# Editing a nanobody against ribosomal protein S6e

The target was 30S ribosomal protein S6e from unclassified Diapherotrites.

Target sequence: MIVNLANPKTKKTYNVKTEGLVFIGRKLGETVDLNVINLKGEGQITGGSTKTGSPMVPFVTGSIQKKVLLSKGLAFKSRFKGEKKRRTVFGNTINEKVEQVNMKIVKIDHSVNLDELFPQKKKEEKK

Starting nanobody, numbered sequentially along the chain: DVQLQESGGGLVQAGGSLRLSCAASGSIDSFNLMGWWRQAPGKEREFVARIDKFGDIVLADSVKGRFTISIDSAENTLALQMNRLKPEDTAVYYCFAYRQNKYWGQGTQVTVSS

The predicted pose of the binder on its target:
């Protein structure tokens, strides 16, 4: 599993590789202790997606895949008025099908150096 | 090397109860997560219940209100109390533990007759 850990103060995002089972049962919007990824702090779960790319949504309860009819969102610019699309989404509760989790840092201990632990030079790691 | 050993499986009538136990070699408090998965004949292994080292518990929707998971640190065991059993609960139940690696027990058969 990949945790996309955002620091809203620095506007930096870190990709943290972890065992996904540690997040089973956590929900969108939940603030969790970052000790589950070996960090001293707290983070809020803001989103996620499954291995098949289905996004997690807050309006579907549980760890279920569901086809829903979506309309234009506030930030979404539709191609025509009244456009609706059926999309496969995942519920608000993490299970083993979730591949990515988005988090924002709520609190981080001053001793934690995220840039040292998670270098921003991801392209050099592809060697 | 962690070894997990399940016990407490067996045959029970629908509506009955069973208590599964999982003994771990080494300290059970050292795991980040422990839980129970089950596999019915011809089906994929499915999640049943888990508890993490912070005491957070999650149950599959199909067992909520019927099953209870707990850790006894003094006895070094993980337990699954299964109440109001249904024929659909018939499966091999596997104890699972995670630290750096994933560890599985050998499984215990639970059979619920109608």
């Amino acid at each position: 599993m990949i945790v996309n850990l955002a620091n809203p103060k620095t506007k930096k995002t870190y990709n943290v590789k972890t065992e996904g089972l540690v997040f089973i049962g956590r929900k969108l919007g939940e603030t969790v202790d970052l000790n589950v990824i070996n960090l001293k702090g707290e983070g809020q779960i803001t989103g996620g997606s499954t291995k098949t790319g289905s996004p997690m949504v807050p309006f579907v309860t549980g760890s279920i895949q569901k086809k829903v009819l979506l309309s234009k969102g506030l930030a979404f610019k539709s191609r025509f008025k009244g456009e609706k699309k059926r999309r496969t989404v995942f519920g608000n509760t993490i299970n083993e099908k979730v591949e990515q989790v988005n988090m924002k840092i709520v609190k981080i201990d001053h001793s934690v150096n995220l840039d040292e632990l998670f270098p921003q030079k991801k392209k050099e790691e592809k060697k | 090397d962690v070894q997990l050993q399940e016990s407490g499986g067996g045959l029970v009538q629908a509506g009955g109860s069973l208590r599964l136990s999982c003994a771990a070699s080494g300290s059970i408090d050292s795991f980040n997560l422990m839980g129970w998965w089950r596999q019915a004949p011809g089906k994929e292994r499915e999640f049943v219940a888990r508890i993490d080292k912070f005491g957070d518990i999650v149950l599959a929707d199909s067992v909520k209100g019927r099953f209870t998971i707990s850790i006894d640190s003094a006895e070094n065991t993980l337990a699954l109390q299964m109440n109001r059993l249904k024929p659909e609960d018939t499966a091999v139940y596997y104890c699972f533990a995670y630290r750096q690696n994933k560890y599985w027990g050998q499984g215990t058969q639970v059979t619920v007759s109608s």

All structures and outcomes here were computed predictions, not laboratory measurements.

## Round 1: R50Y

The edit R50Y replaced a CDR2 arginine that hydrogen-bonded to the backbone of target I24 and lay near the like-charged target R26. Per the model, it probably impaired recognition, and the starting design remained the incumbent. The variant could not be placed reliably. Losing the backbone bond may have outweighed any relief from charge repulsion.

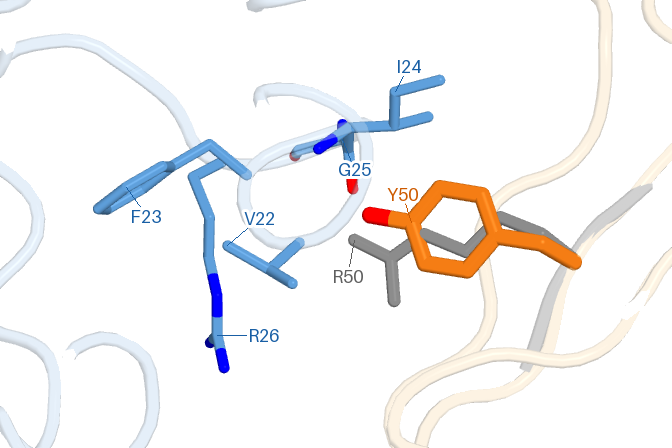
R50Y is overlaid on the earlier pose, with the old side chain gray, the new one orange and target residues V22 to R26 blue. The close-ups each come from a single predicted structure, whose polar contacts are dashed; the text counts only contacts that most of the models share.

## Round 2: R50I

R50I exchanged the same arginine, with its bond to target I24, for a branched hydrocarbon. When it was modeled, the complex was destabilized, so R50 stayed. No dependable binding geometry emerged, plausibly because an isoleucine side chain cannot donate a hydrogen bond.

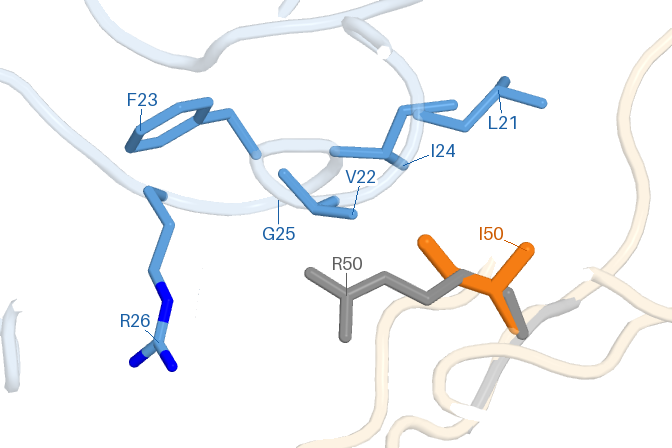
R50I is overlaid on the earlier pose beside target L21 to R26.

## Round 3: F54K

The F54K variant put lysine in place of a CDR2 phenylalanine that rested against target N35. It was predicted to bind about as well as the incumbent and was not kept. K54 lay against target D33 and formed a salt bridge with it, while binder N32 gained a hydrogen bond to target N38. These polar gains may only have offset the lost ring contact.

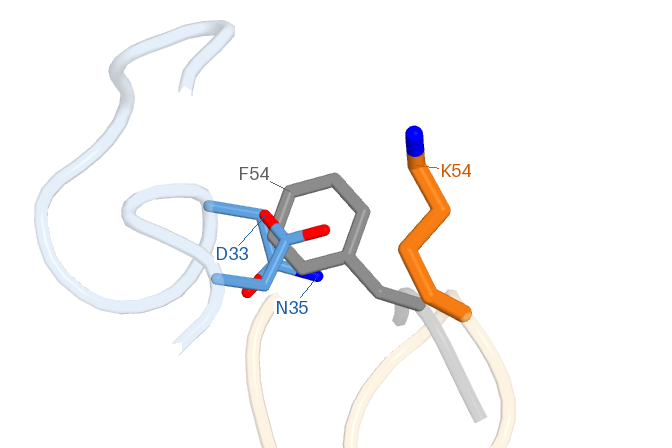
F54K is shown near target D33 and N35, with the old binder overlaid on the new pose.

## Round 4: Y98W

Y98W enlarged a CDR3 aromatic residue that leaned on target E19. Per the model, the edit probably enhanced recognition, and the variant became the incumbent. W98 retained that contact and also reached target L21 and V22, suggesting that the broader indole ring covered more hydrophobic surface.

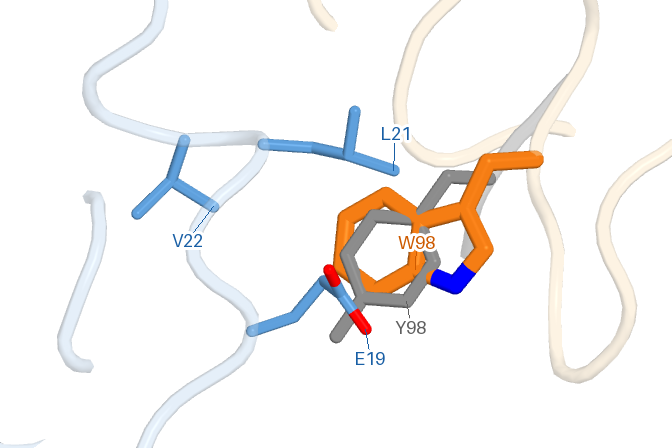
Y98W is shown with target E19, L21 and V22.

## Round 5: F54Y and R99N

F54Y added a hydroxyl to the ring touching target N35, and R99N replaced a CDR3 arginine that had no consistent target contact. When the pair was modeled, the complex was greatly destabilized, and both edits were dropped. The variant had no reliable placement. Burying a hydroxyl without a partner can be costly, but this round could not separate the two edits.

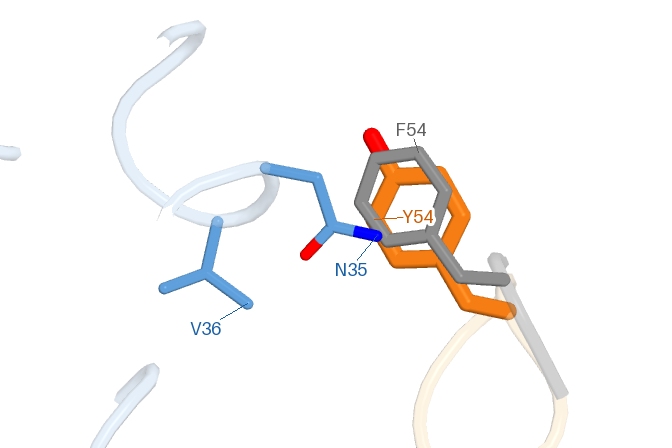
F54Y is shown with target N35 and V36.

## Round 6: F54H

The F54H variant swapped the phenyl ring against target N35 for a smaller, polar imidazole. Its predicted binding was neither clearly stronger nor weaker, so the incumbent retained F54. H54 still lay against target N35, suggesting that either ring could supply this contact.

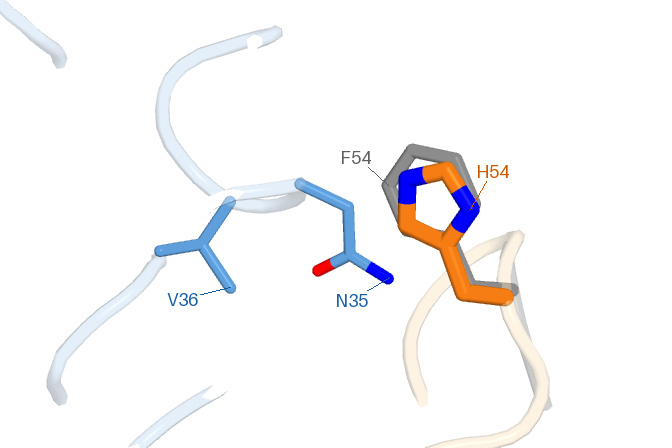
F54H appears beside target N35 and V36.

## Round 7: D52N and F54L

D52N neutralized a CDR2 aspartate that grazed target V36, while F54L removed the ring next to target N35. Per the model, the pair probably impaired recognition severely, and it was discarded. No trustworthy arrangement emerged. The lost charge, the lost flat surface or both could have been responsible.

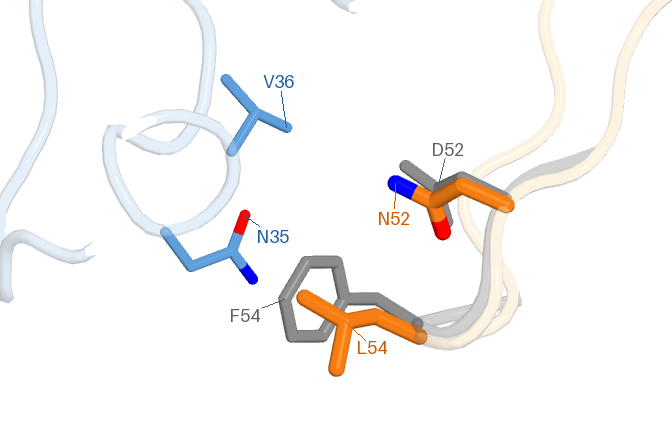
D52N and F54L are shown with target N35 and V36.

## Round 8: F54E

F54E placed a carboxylate where phenylalanine had touched target N35. When it was modeled, the complex was strongly destabilized, and the incumbent stood. The variant could not be positioned with confidence. Since lysine at this position had paired with target D33, repulsion between the two acids was a reasonable explanation.

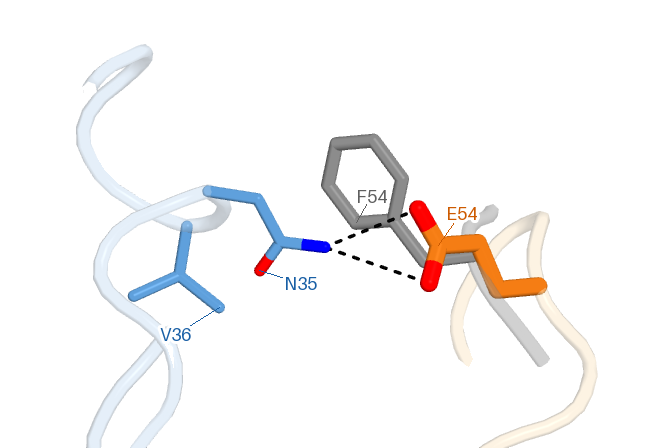
F54E appears beside target N35 and V36.

## Round 9: D52E

The D52E variant added one methylene to the acid that only brushed target V36. It was predicted to be the stronger binder and became the incumbent, carrying W98 with it.

E52 formed a salt bridge with target R26 and settled against target V36, so the extra reach probably mattered. Elsewhere, binder N32 gained hydrogen bonds to target N38 and the backbone of target N35, and binder L33 met target V22. In exchange, binder W98 and K102 lost contact with target L21, and binder E44 lost a salt bridge to target K97.

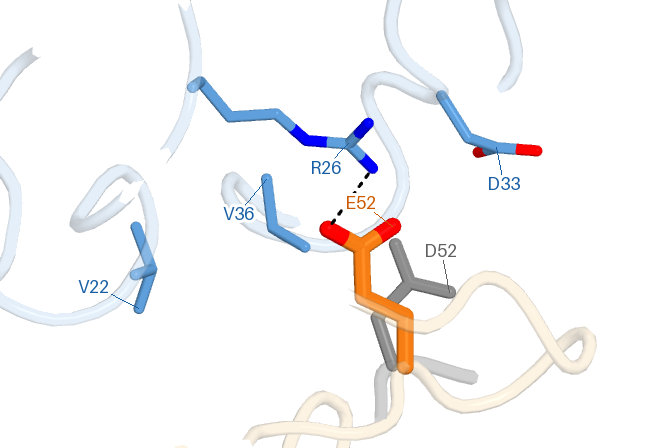
D52E is shown with target V22, R26, D33 and V36, with the old binder overlaid on the new pose.

## Round 10: R50I

R50I was applied to the new incumbent, whose R50 hydrogen-bonded to the backbones of both target V22 and I24. Per the model, it probably impaired recognition greatly, and it was rejected. The variant lacked a credible placement. The salt bridge from binder E52 apparently could not replace the arginine's hold on the target backbone.

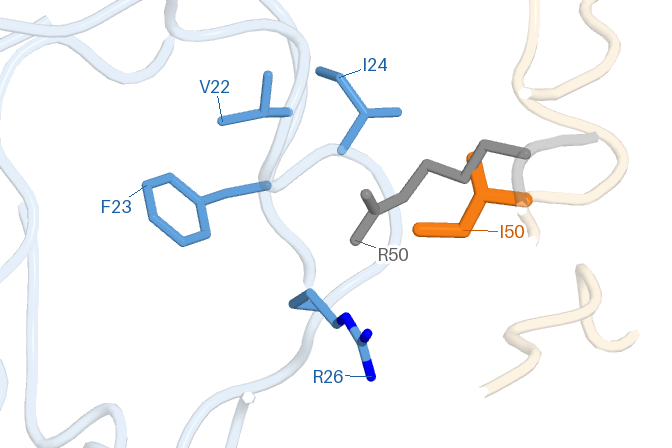
R50I is shown with target V22, F23, I24 and R26.

## Round 11: I28V and F54H

I28V trimmed a CDR1 residue with no lasting target contact, and F54H changed the ring that now touched target D33 and N35. When they were modeled, the complex was stabilized, and both entered the incumbent.

V28 still had no steady partner, whereas H54 kept both contacts and added a hydrogen bond to target D33. The shift that accompanied binder E52 may have made histidine more useful than in round 6, although a contribution from V28 could not be excluded.

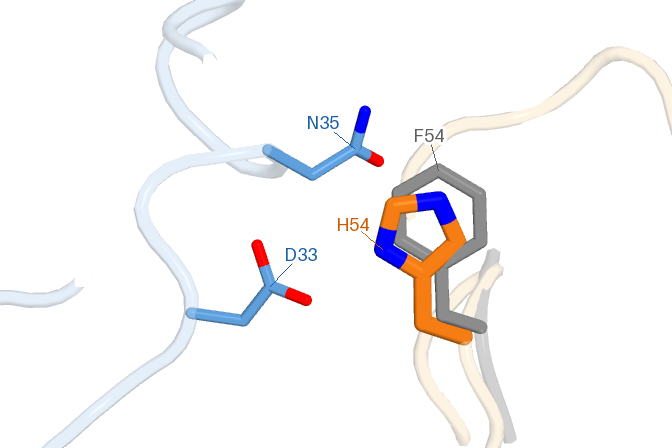
F54H is shown with target D33 and N35.

## Round 12: N32G, R50K, V58I and F96Y

This variant combined N32G, R50K, V58I and F96Y. Binder N32 had hydrogen-bonded to target N35 and N38, and R50 to the backbone of target V22 and I24. Binder V58 had covered target G25 and R26, while F96 touched target L21. The variant was predicted to be the weaker binder and was set aside.

K50, I58 and Y96 preserved their predecessors' contacts, and binder K64 no longer lay near the like-charged target K27. G32, however, merely skimmed target N35 and V36. Its lost bonds or added flexibility might have hurt, but no edit was isolated.

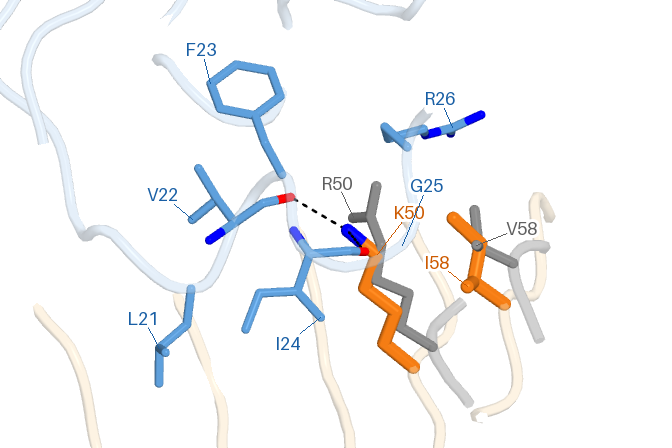
R50K and V58I are shown with target L21 to R26.

## Round 13: R99N

R99N alone replaced the CDR3 arginine that had no regular target partner. Per the model, it probably left recognition intact, and the incumbent was unchanged. N99 likewise made no steady contact, though binder Q100 now touched target N38. This tolerance pointed toward F54Y as the liability in round 5, albeit in a different background.

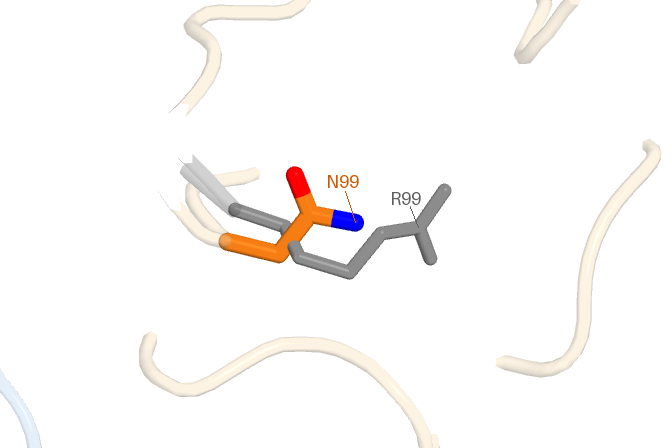
R99N is shown with no target residue near enough to draw.

## Round 14: R50Y and K102G

R50Y replaced the arginine bonded to target V22 and I24, and K102G removed a CDR3 side chain that lay along target E19 in a salt bridge. When the pair was modeled, the complex was severely destabilized, and neither edit was kept. No reliable geometry emerged, perhaps because two separate polar anchors had gone at once.

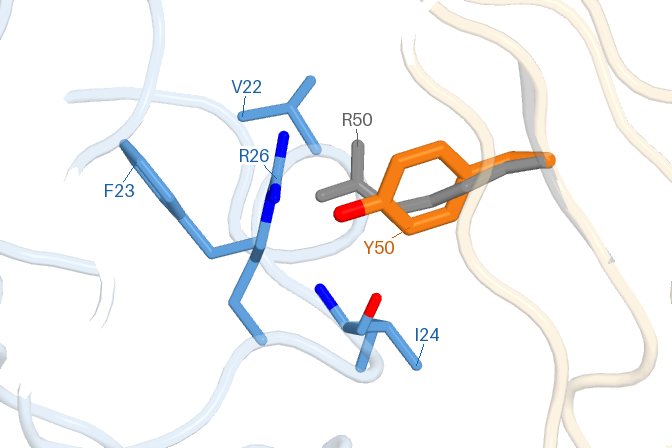
R50Y is overlaid on the earlier pose near target V22, F23, I24 and R26.

## Round 15: R50S and V58Q

R50S shortened the residue that reached the backbone of target V22 and I24, while V58Q put an amide in place of the valine against target G25 and R26. The variant was predicted to be a much weaker binder and was dropped.

S50 made no persistent contact, Q58 retained only target G25, and binder H54 no longer packed against target D33. Serine can donate a hydrogen bond, but it was probably too short to span the gap.

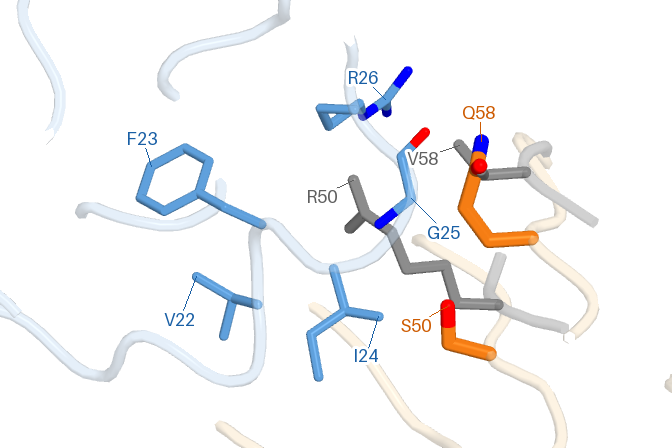
R50S and V58Q are shown with target V22 to R26.

## Round 16: L33K, R50Y, H54F and D56E

L33K put a charge where leucine touched target V22, and R50Y replaced the arginine holding the target backbone. H54F removed the imidazole bonded to target D33, and D56E lengthened an acid paired with target R26. Per the model, the set probably impaired recognition greatly, and the incumbent stood.

No dependable contacts could be assigned. R50Y had been unfavorable alone and was a likely contributor, while the effects of the other edits remained unresolved.

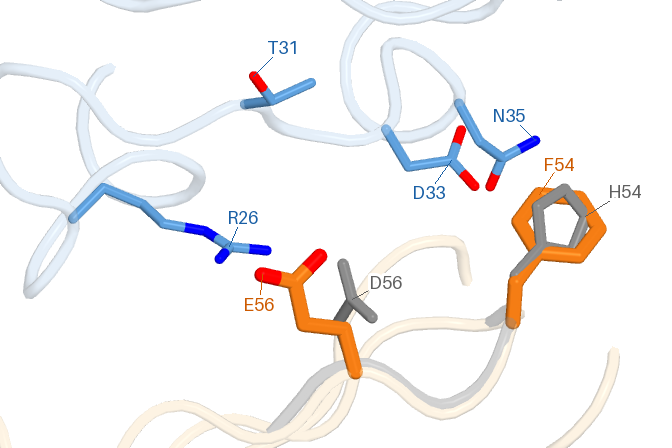
H54F and D56E are overlaid on the earlier pose near target R26, T31, D33 and N35.

## Round 17: E52D, H54Y, I57T and W98Y

E52D shortened the acid contacting target R26 and V36, H54Y enlarged the ring beside target D33 and N35, and I57T changed a CDR2 residue without a steady partner. W98Y replaced the tryptophan that touched target E19 and V22 and hydrogen-bonded to the backbone of target V36. When the four were modeled, the complex was greatly destabilized, and none was retained.

The variant could not be placed reliably. Undoing the extension from round 9 and reintroducing the tyrosine from round 5 were both plausible causes.

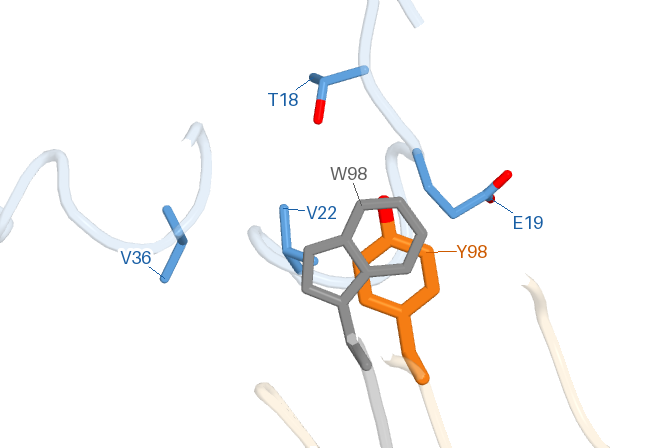
W98Y is shown with target T18, E19, V22 and V36.

## Round 18: N32L, L33A, W98Y and R99N

In CDR1, N32L replaced the amide bonded to target N35 and N38, and L33A trimmed the leucine against target V22. In CDR3, W98Y reduced the ring contacting target E19, V22 and V36, and R99N replaced the unengaged arginine. The variant was predicted to be the stronger binder and became the incumbent.

L32 only grazed target N35, V36 and N38, and A33 scarcely reached target V22. Y98 kept target E19 and V22, while N99 remained unengaged. Binder R50, however, gained a hydrogen bond to the backbone of target L21 and packed against target V22. Smaller side chains at binder positions 33 and 98 may have let it settle closer, but no single edit could be credited.

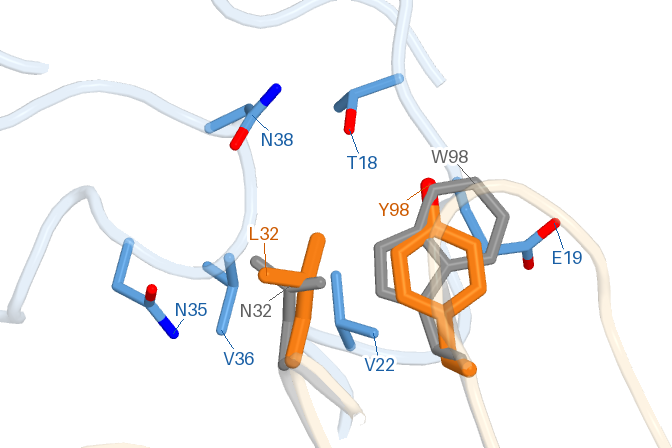
W98Y and N32L are shown with target E19, V22, N35, V36 and N38.

## The resulting design

The round 18 variant was the best overall, with predicted binding far better than that of the start. It carried I28V, N32L, L33A, D52E, F54H and R99N, and position 98 had returned to tyrosine.

Final sequence: DVQLQESGGGLVQAGGSLRLSCAASGSVDSFLAMGWWRQAPGKEREFVARIEKHGDIVLADSVKGRFTISIDSAENTLALQMNRLKPEDTAVYYCFAYNQNKYWGQGTQVTVSS

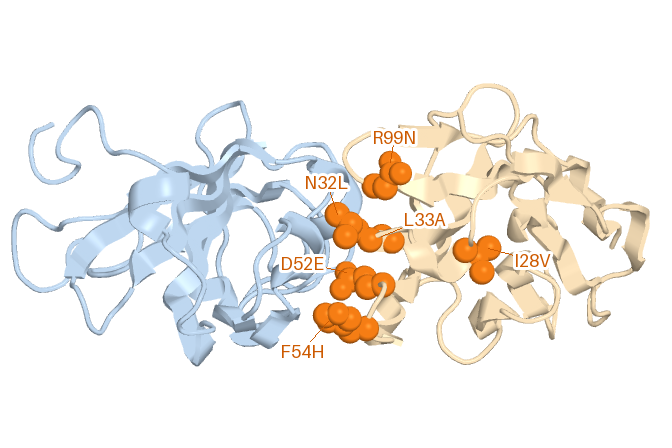
The whole complex is shown with the target pale blue, the binder pale orange and side chains that differ from the start as orange spheres.

## What the target wanted from a binder

Most consistently, the predictions favored arginine at binder position 50, a long hydrogen-bond donor that reached the backbone of target L21, V22 and I24. The neighboring target R26 was met by acids: glutamate in preference to aspartate at binder position 52, and aspartate at 56. Alongside these, histidine at 54 suited target D33 and N35.

Hydrophobic contacts surrounded this polar center in the model. Binder W37, F96 and W104 gathered around target L21, F47 and V58 covered target I24 to R26, and an aromatic ring at 98 lay against target E19 and V22. Binder K102 and D61 formed salt bridges with target E19 and K27, respectively. Apart from 98, these positions were never edited alone, so their individual value remained uncertain.

The predictions tolerated asparagine at binder position 99 and, in combination with other edits, the loss of N32's hydrogen bonds. They disfavored every variant that replaced R50, an acid at 54, and the combinations that placed tyrosine or leucine at 54.